# Editing an antibody Fv against a MarR family regulator

The target was a DNA-binding transcriptional regulator of the MarR family from Actinomycetes. Its site for the binder, an antibody Fv, spanned helices and adjoining loops and mixed hydrophobic with charged side chains.

Target sequence: MSETEIAPVEQLDAAGNLIQLSGLVQSIYARVSDRHDLTPVQAKLLCVLLSGPRGMAELAACFGVEKAALTGLMDRAEKRGLAERSAVPGNRRALQVNLTDAGRRAAKAFHADIGEALNGLMADLTAADREQFSTTMAGIIASCRTGAGPC

Starting Fv: VH: EVQLVESGGGLVKPGGSLRLSCAASGFDIEYAYMHWVRQTPEKRLEWVATIIALSGKTYFPDSVKGRFTISRDNAKNSLYLQMNSLRAEDTAVYYCARDLNFLGQPFINALDVWGQGTTVTVSS VL: DIVMTQTPLSLSVTPGQPASISCKSSQRLVDRLGYNYLNWYLQKPGQSPQLLIYYASDRLSGVPDRFSGSGSGTDFTLKISRVEAEDVGVYYCMQGIVLPLTFGGGTKVEIK

Predicted complex (target, then binder):
């Protein structure tokens, strides 16, 4: 029996490869989140707040949910001492969210770890192939998602 | 509270140079997309420069490319605009601004925090 | 460069009455996912601009609900359902889809 009798692994088209790569990225995100004692959605919250406080409306849009659904995530983040809610300056009826000092430290630690883990996917590429891949991905993103979509 | 405070504006002759500063508080500038936008005497708003979060890659319109440089000092939590070879048409109020963009998320490209501005006058 | 054209250049409104401002772009501001990169800013007298609306219709947290944005593609509208004295100033639209970022020429809103 030769190895030529074993069916080769099916080559996916570009669309299939994108689906598989997305799943791989999500798996890495989940594993790194767990390593930091965070759910994936908690880890996302910490990262999006690294740039400073954000309104609840902006966060709900970022997560693709209604403000009411965001409340549970916020309750858990506050209970863990990672984030806090306060009134938006100039409008006491609108809430914003900011990281606590502990939350900021956790966010920076997670952000560094997830960046290293995802970059590890490209460890076997040559420097030239990695640069070309990065450039091509940026081009696709720019043409499709110059801005929004769910965070 | 998030705040941006510009300084360094003044009167300068054509061909001269000027360095603007923007002190940020209430957030870490390293993790934000930051811009300079100027307002001409005719009240037109013009985008002047961008520095993106983390990597610090920079972008400029053709009107200032090669003459202006944007930079930041993460330790001082400050943004800078170095303006060289100034021309009369560079006369404006210069604002620094934070982008609403979230780190690692799709771009929004909306300027949610602005400083009070600093005035640059270029005349002979 | 994308040219942003605002109309009218100025608008005089009786307090409590609605106001409407148009912004038209020389190219489409919508991406393949259907998002419109159109922002609205208000510059009150003596102040810096402040963001009101992003993505054509999303109000920034803290912005009163009397402000609403609409439109898609190249035609966009900002409406103020009941103009108040504090709404006086110059309104600017801005596109965020491509560099260079470009602003409309402004619409001055006054109370009469």
């Amino acid at each position: 029996m030769s190895e030529t009798e074993i069916a080769p692994v099916e080559q996916l088209d570009a669309a299939g490869n994108l689906i598989q790569l997305s799943g791989l990225v999500q798996s890495i995100y989940a594993r790194v989140s767990d390593r930091h004692d965070l759910t994936p959605v908690q880890a996302k919250l910490l990262c999006v707040l690294l740039s400073g406080p954000r309104g609840m409306a902006e966060l709900a849009a970022c997560f693709g949910v209604e403000k009411a659904a965001l409340t549970g995530l916020m309750d858990r983040a506050e209970k863990r001492g990672l984030a806090e809610r306060s009134a938006v300056p100039g409008n006491r009826r609108a809430l914003q969210v900011n990281l606590t000092d502990a939350g900021r430290r956790a966010a920076k630690a997670f952000h560094a770890d997830i960046g290293e883990a995802l970059n590890g996917l490209m460890a076997d590429l040559t420097a030239a192939d990695r640069e070309q891949f990065s450039t091509t991905m940026a081009g696709i993103i720019a043409s499709c998602r110059t801005g929004a979509g769910p965070c | 509270e998030v705040q941006l405070v510009e300084s360094g504006g003044g009167l300068v002759k054509p061909g001269g140079s000027l360095r603007l500063s923007c002190a940020a508080s209430g957030f870490d500038i390293e993790y934000a997309y930051m811009h300079w936008v100027r307002q001409t005497p005719e009240k037109r708003l013009e985008w002047v420069a961008t520095i993106i979060a983390l990597s610090g890659k920079t972008y400029f319109p053709d009107s200032v490319k090669g003459r202006f440089t944007i930079s930041r000092d993460n330790a001082k939590n400050s943004l800078y605009l170095q303006m060289n070879s100034l021309r009369a048409e560079d006369t404006a109020v210069y604002y620094c601004a934070r982008d609403l963009n979230f780190l690692g998320q799709p771009f929004i490209n909306a300027l949610d925090v602005w400083g009070q501005g600093t005035t640059v006058t270029v005349s002979s | 460069d994308i040219v942003m054209t605002q109309t009218p250049l100025s608008l005089s409104v009786t307090p409590g009455q609605p106001a409407s401002i148009s912004c038209k772009s020389s190219q489409r501001l919508v991406d393949r996912l259907g998002y419109n990169y159109l922002n609205w800013y208000l510059q009150k007298p003596g102040q810096s601009p402040q963001l009101l609306i992003y993505y054509a219709s999303d109000r920034l947290s803290g912005v009163p609900d009397r402000f609403s944005g609409s439109g898609s593609g190249t035609d966009f509208t900002l409406k103020i359902s009941r103009v108040e004295a504090e709404d006086v100033g110059v309104y600017y639209c801005m596109q965020g889809i491509v560099l260079p970022l470009t602003f409309g020429g402004g619409t001055k809103v006054e109370i009469k």

The prefixes H: and L: mark the binder's heavy and light chains, target residues have no prefix, and numbering is sequential along each chain. All structures and binding outcomes here were computed, and none was measured.

In the starting model, CDR-H3 lay against V48, L50, R54, E58, L59 and C62. CDR-H1 met L50, S51 and K108, CDR-L2 sat beside G55, A57 and E58, and CDR-L1 touched C144. Each mutant was built from and compared with the best design so far, called the incumbent.

## H:D28->T, H:R98->L and H:Q105->D

This mutant was predicted to bind far more weakly and was discarded. In the incumbent, H:D28 in CDR-H1 formed a salt bridge with K108, while in CDR-H3, H:R98 hydrogen-bonded to the S51 backbone and H:Q105 rested against V48 and C62. Removing the charged side chains may have cost those polar interactions, but the mutant could not be placed reliably on the target.

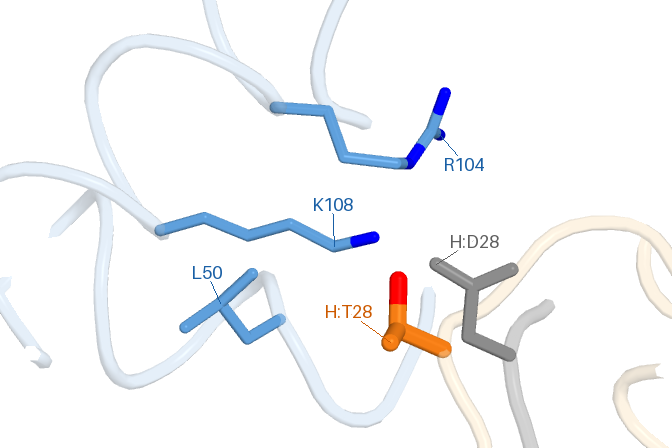
H:D28->T is shown near L50, R104 and K108, with the old side chain gray, the new one orange and target residues blue. Each close-up shows one of several predicted models, with close polar atoms joined by dashes; the description keeps to bonds found in a majority of the models.

## L:Y35->N

Asparagine at this CDR-L1 position was predicted to leave binding about the same. Neither side chain held a steady target contact, which probably explained the tolerance, although H:E1 lost contact with P89 and L:R32 with C144. The edit was not kept.

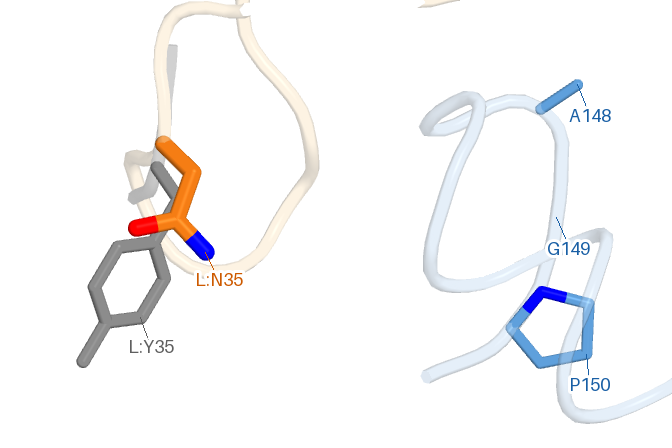
L:Y35->N is shown with A148, G149 and P150.

## L:Y35->N, L:Y37->F and L:L60->A

Together, these edits were expected to reduce affinity sharply, and the incumbent stayed. L:Y37 in CDR-L1 had grazed R145, and L:L60 in CDR-L2 had leaned on E58. No dependable model of the new complex emerged. Since L:Y35->N alone was tolerated, the lost L:Y37 hydroxyl, the shortened L:L60 or the combination was the likelier cause.

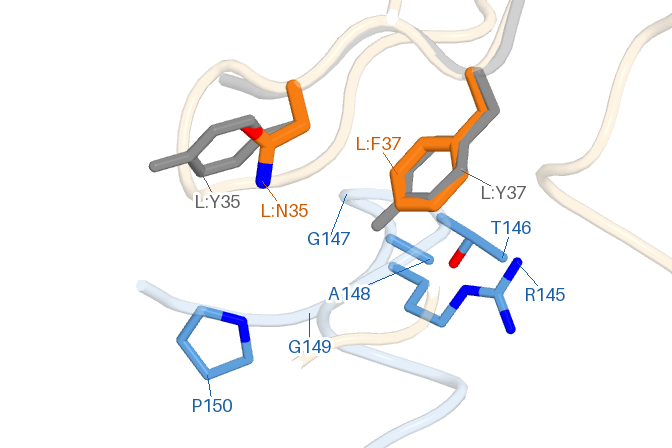
L:Y37->F and L:Y35->N are shown beside the target segment from R145 to P150.

## H:A32->F, H:F107->N and L:L33->A

The modelled interaction became much weaker, so these edits were dropped. The original residues made only glancing contacts: H:A32 in CDR-H1 with S51, H:F107 in CDR-H3 with R145, and L:L33 in CDR-L1 with C144 and R145. Such large changes in size may have disturbed the loops, but the mutant's placement was too uncertain to tell.

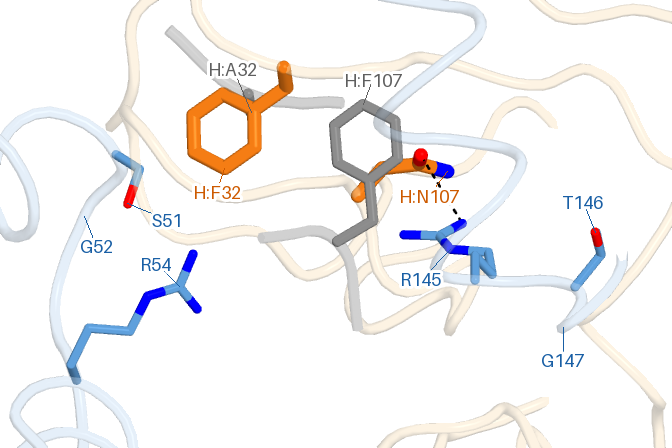
H:F107->N and H:A32->F are shown with S51, R54, R145 and T146.

## H:Q105->H, H:P106->G and L:G96->A

This set was predicted to be harmless but no improvement, and was not kept. In CDR-H3, histidine retained the C62 contact and exchanged V48 for K44, while glycine gave up proline's faint touch on R145. In CDR-L3, L:A96 gained a backbone hydrogen bond to R145, and elsewhere H:E1 left P89. Gains and losses may have cancelled.

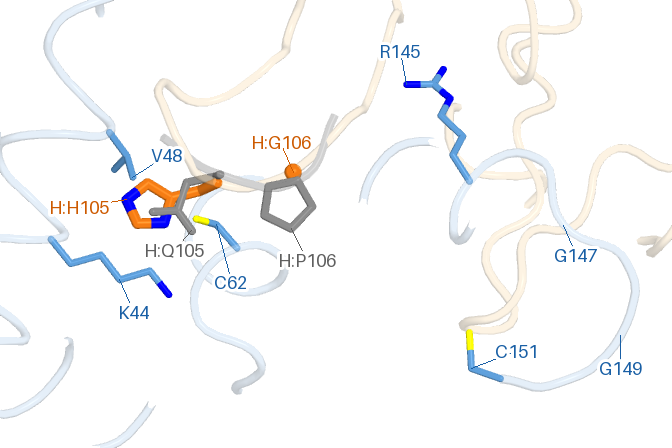
H:Q105->H and H:P106->G are shown with K44, V48, C62 and R145.

## H:F107->P

Proline at this CDR-H3 position was predicted to boost binding, and the mutant became the incumbent. Phenylalanine had only brushed R145, whereas proline hydrogen-bonded to it through its backbone, as L:G96 now did too. Proline restricts backbone motion and may have held a carbonyl where the arginine could donate to it.

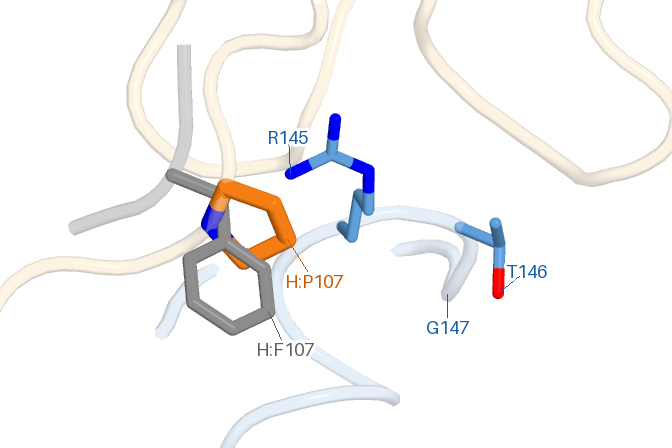
H:F107->P is shown beside R145, T146 and G147.

## H:Y31->H, H:L100->D and L:R59->Y

A large loss of affinity was predicted, and the edits were rejected. H:Y31 in CDR-H1 had lain against L50, S51 and K108. H:L100 in CDR-H3 had contacted E58, which L:R59 in CDR-L2 just reached. Aspartate beside E58 could have been repelled, and histidine offered less packing surface, but no trustworthy structure was available to check either idea.

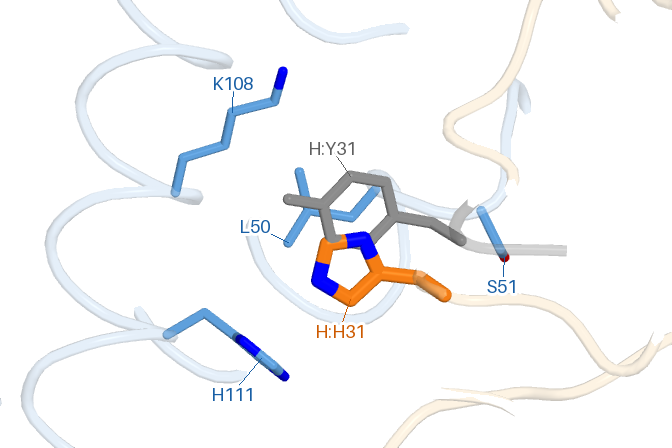
H:Y31->H is shown with L50, S51, K108 and H111.

## H:D28->E, H:Q105->E and L:R32->K

This mutant was predicted to bind more tightly, and all three edits were carried forward. H:E28 kept the K108 salt bridge and added R104. H:E105 stayed against C62 and formed a salt bridge with K44. In CDR-L1, L:K32 preserved the backbone hydrogen bond with C144 and packing against C144 and G147, gaining S143 but losing A148, G149 and C151.

Elsewhere, H:L103 gained contact with L50 and L:I97 with T146, while H:L54 left H111, and L:Y37 and L:G96 left R145. Pairing carboxylates with basic target residues plausibly helped, although no edit was isolated.

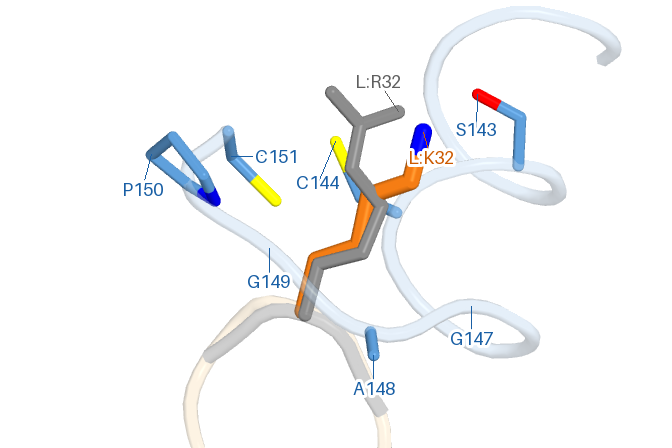
L:R32->K is shown with S143, C144 and the segment from G147 to C151.

## H:F102->V, L:L60->K and L:I97->Y

These edits were predicted to diminish binding greatly and were discarded. H:F102 in CDR-H3 had spanned V48, R54, E58, L59 and C62, but valine reached only V48 and C62. L:K60 scarcely met E58 despite its opposite charge, while L:Y97 in CDR-L3 added a hydrogen bond to the T146 backbone. Other CDR-H3 contacts with P53, C62 and R145 disappeared. Loss of the broad aromatic ring was a plausible, unproven cause.

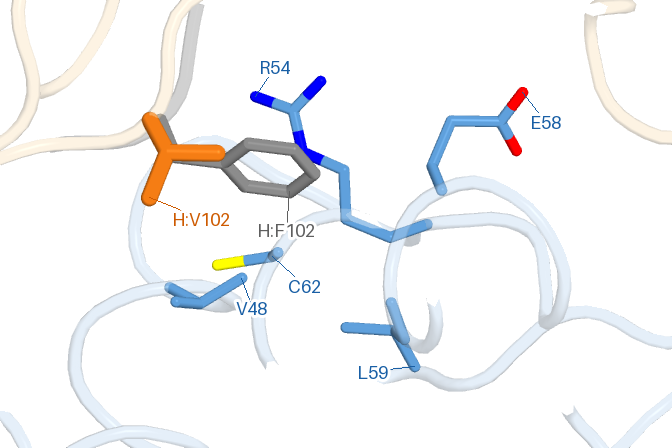
H:F102->V is shown among V48, R54, E58, L59 and C62.

## H:I52->E, H:N101->S and H:N109->H

The modelled interaction grew stronger, making this mutant the incumbent. In CDR-H3, H:S101 made a backbone hydrogen bond to R54, where asparagine had only skimmed S51 and R54, and H:H109 gained a marginal contact with R145. Neither H:I52 nor H:E52, in CDR-H2, engaged the target steadily.

H:P107 exchanged packing against R145 for a backbone hydrogen bond, L:G96 and L:Y37 re-engaged that arginine, and L:I97 left T146. The benefit may have come through loop shape, but could not be assigned to one edit.

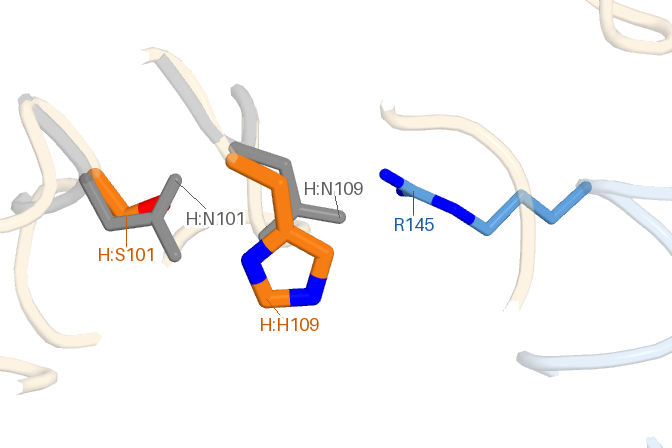
H:N101->S and H:N109->H are shown with R145.

## L:V30->L

Predicted affinity was essentially unchanged by this CDR-L1 edit, and the incumbent remained. Valine and leucine both lay at the fringe of R145, so the extra carbon apparently found nothing to pack against.

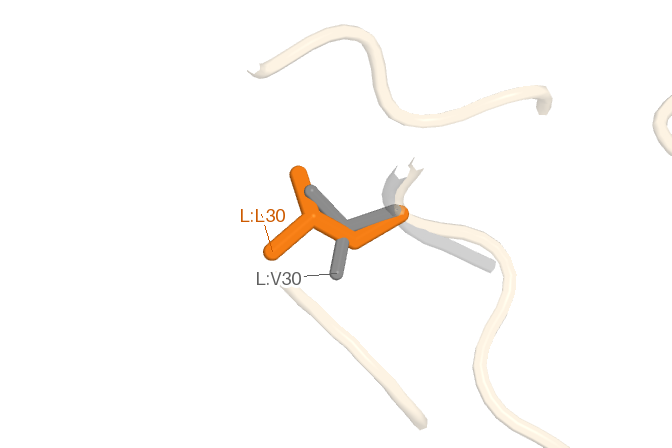
L:V30->L is shown with no target residue near enough to be drawn.

## L:Y54->N, L:S61->Y and L:I97->S

This combination was predicted to be harmful and was not adopted. Framework residue L:N54 lost tyrosine's contact with E58. In CDR-L2, L:Y61 gained packing against V88, A94 and L95 and kept its backbone bond to E58, but lacked serine's side-chain hydrogen bonds to E58 and the A57 backbone. L:S97 retained a backbone bond to R145, and H:Y31 left S51. The added bulk may have been a poor exchange for a well-placed small hydroxyl.

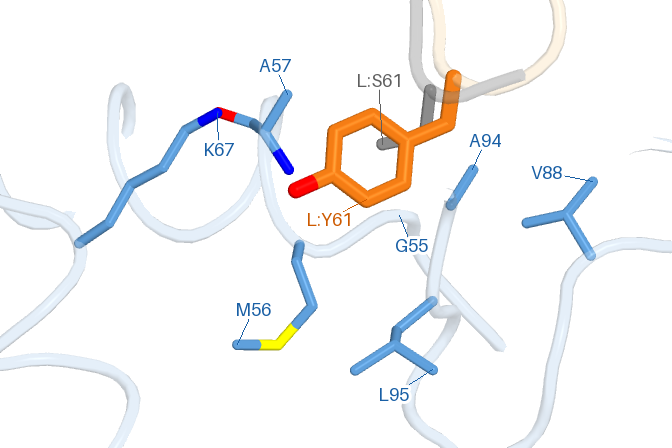
L:S61->Y is shown with G55, A57, V88, A94 and L95.

## H:F27->S, L:Y54->F and L:L60->N

Little change in affinity was expected from these edits, which were not kept. In CDR-H1, H:S27 replaced packing against S51 with a hydrogen bond to its backbone. L:F54 touched A61 as well as E58, whereas L:N60 largely withdrew from E58. H:D99 lost its backbone bond to R54, and H:E105 left C62. These exchanges seemed to balance.

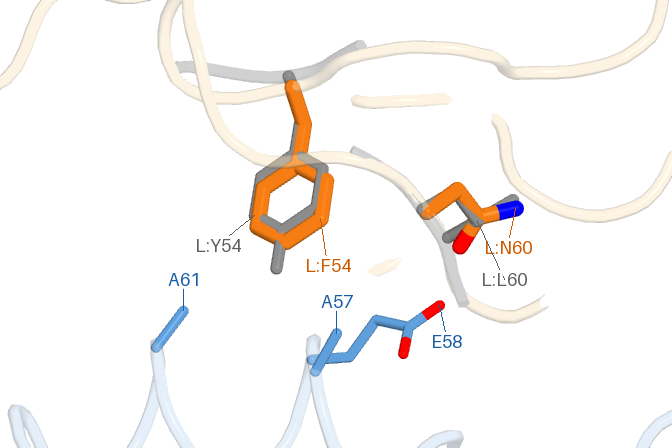
L:Y54->F and L:L60->N are shown with A57, E58 and A61.

## L:Y54->N

Alone, this framework edit was predicted to be about neutral for binding, and the incumbent stood. The E58 contact vanished, while L:I97 gained one with T146. The tyrosine thus appeared dispensable, pointing to L:S61->Y, L:I97->S or a combined effect as the source of the earlier loss.

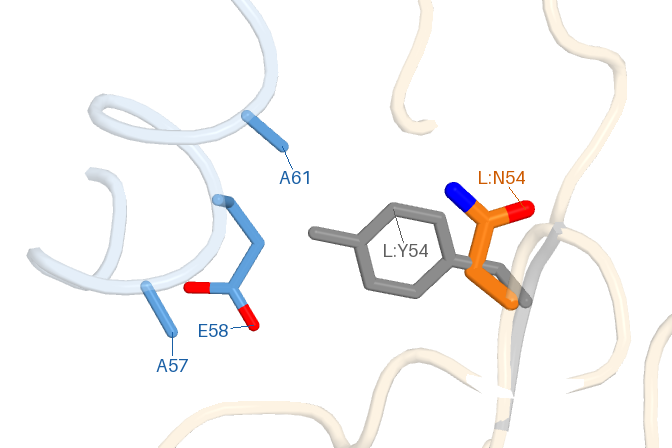
L:Y54->N is shown beside A57, E58 and A61.

## H:F102->I, L:L60->E and L:I97->L

The mutant was predicted to bind much more weakly and was rejected. Like valine, H:I102 reached V48 and C62 but neither R54 nor E58. L:E60 put a negative charge beside E58, and L:L97 kept its backbone bond to R145 while adding packing. R54 lost its bond to H:D99 and its salt bridge with H:D112, though it also moved clear of the like-charged H:R98. Both ring removal and repulsion at E58 could have contributed.

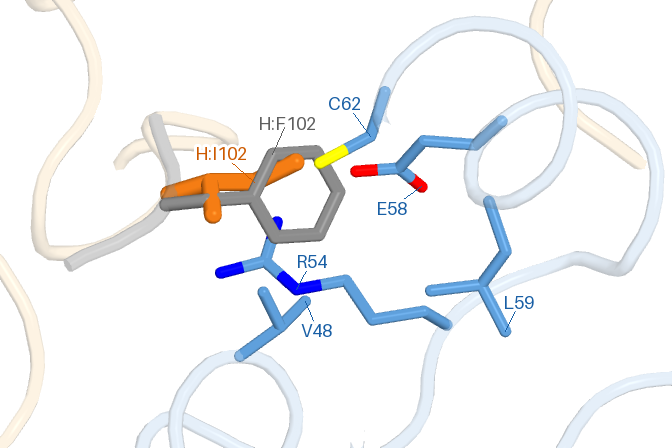
H:F102->I is shown among V48, R54, E58, L59 and C62.

## H:E28->D, H:Y31->F and H:L103->P

These edits were expected to reduce affinity and were dropped. H:D28 still paired with R104 and K108, and H:F31 kept tyrosine's contacts while adding H111. In CDR-H3, H:P103 touched V48 and S51 instead of L50. H:D99 lost its backbone bond to R54, and L:L33 gained contact with C151. Proline may have distorted the loop, but the contacts did not clearly explain the result.

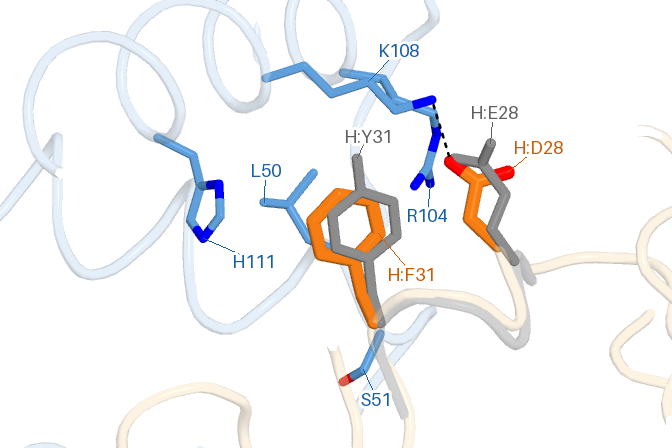
H:Y31->F and H:E28->D are shown with L50, S51, R104, K108 and H111.

## H:I108->D

The modelled interaction weakened with this CDR-H3 edit, leaving the incumbent in place. Aspartate, like isoleucine, only grazed R145 and formed no salt bridge. R54 lost its bonds to H:D99 and H:D112, although L:Y54 gained a hydrogen bond to E58. The hydrophobic isoleucine may have supported the loop conformation that held R54.

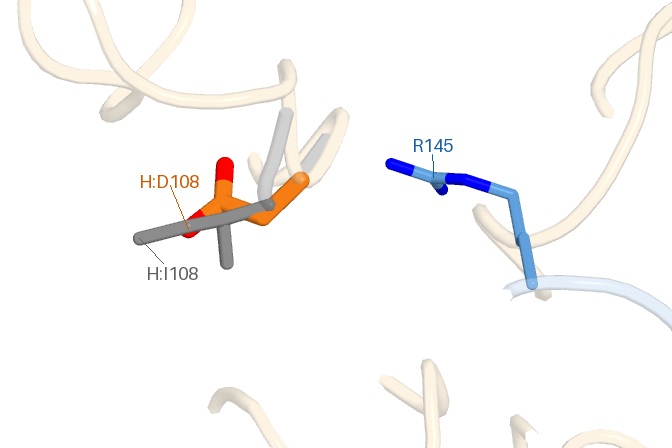
H:I108->D is shown near R145.

## The final design and what the predictions favored

The best design carried H:D28->E, H:I52->E, H:N101->S, H:Q105->E, H:F107->P, H:N109->H and L:R32->K. It was predicted to bind far more tightly than the starting Fv, and its interface was modelled with confidence.

Final Fv: VH: EVQLVESGGGLVKPGGSLRLSCAASGFEIEYAYMHWVRQTPEKRLEWVATIEALSGKTYFPDSVKGRFTISRDNAKNSLYLQMNSLRAEDTAVYYCARDLSFLGEPPIHALDVWGQGTTVTVSS VL: DIVMTQTPLSLSVTPGQPASISCKSSQRLVDKLGYNYLNWYLQKPGQSPQLLIYYASDRLSGVPDRFSGSGSGTDFTLKISRVEAEDVGVYYCMQGIVLPLTFGGGTKVEIK

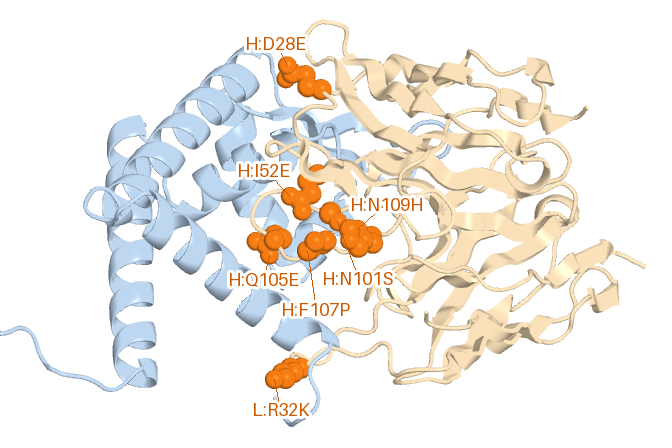
The whole final complex is shown with the target pale blue, the binder pale orange and side chains that differ from the start as orange spheres.

The predictions favored an aromatic H:F102 spanning V48, R54, E58 and C62, with H:L103 and H:Y31 covering L50. Backbone hydrogen bonds held the target's arginines: H:D99, H:L100 and H:S101 engaged R54, supported by the H:D112 salt bridge, while H:P107, L:G96 and L:I97 engaged R145. H:F107->P was the only edit predicted to be helpful on its own. The preferred designs also placed acidic H:E28 against R104 and K108, acidic H:E105 against K44, and the small hydroxyl of L:S61 beside A57 and E58.

The models tolerated the substitutions tried singly at L:V30, L:Y35 and L:Y54. They disfavored aspartate in place of H:I108 and, on the less certain evidence of combined edits, smaller aliphatic residues at H:F102, bulk at L:S61, proline at H:L103 and negative charge next to E58.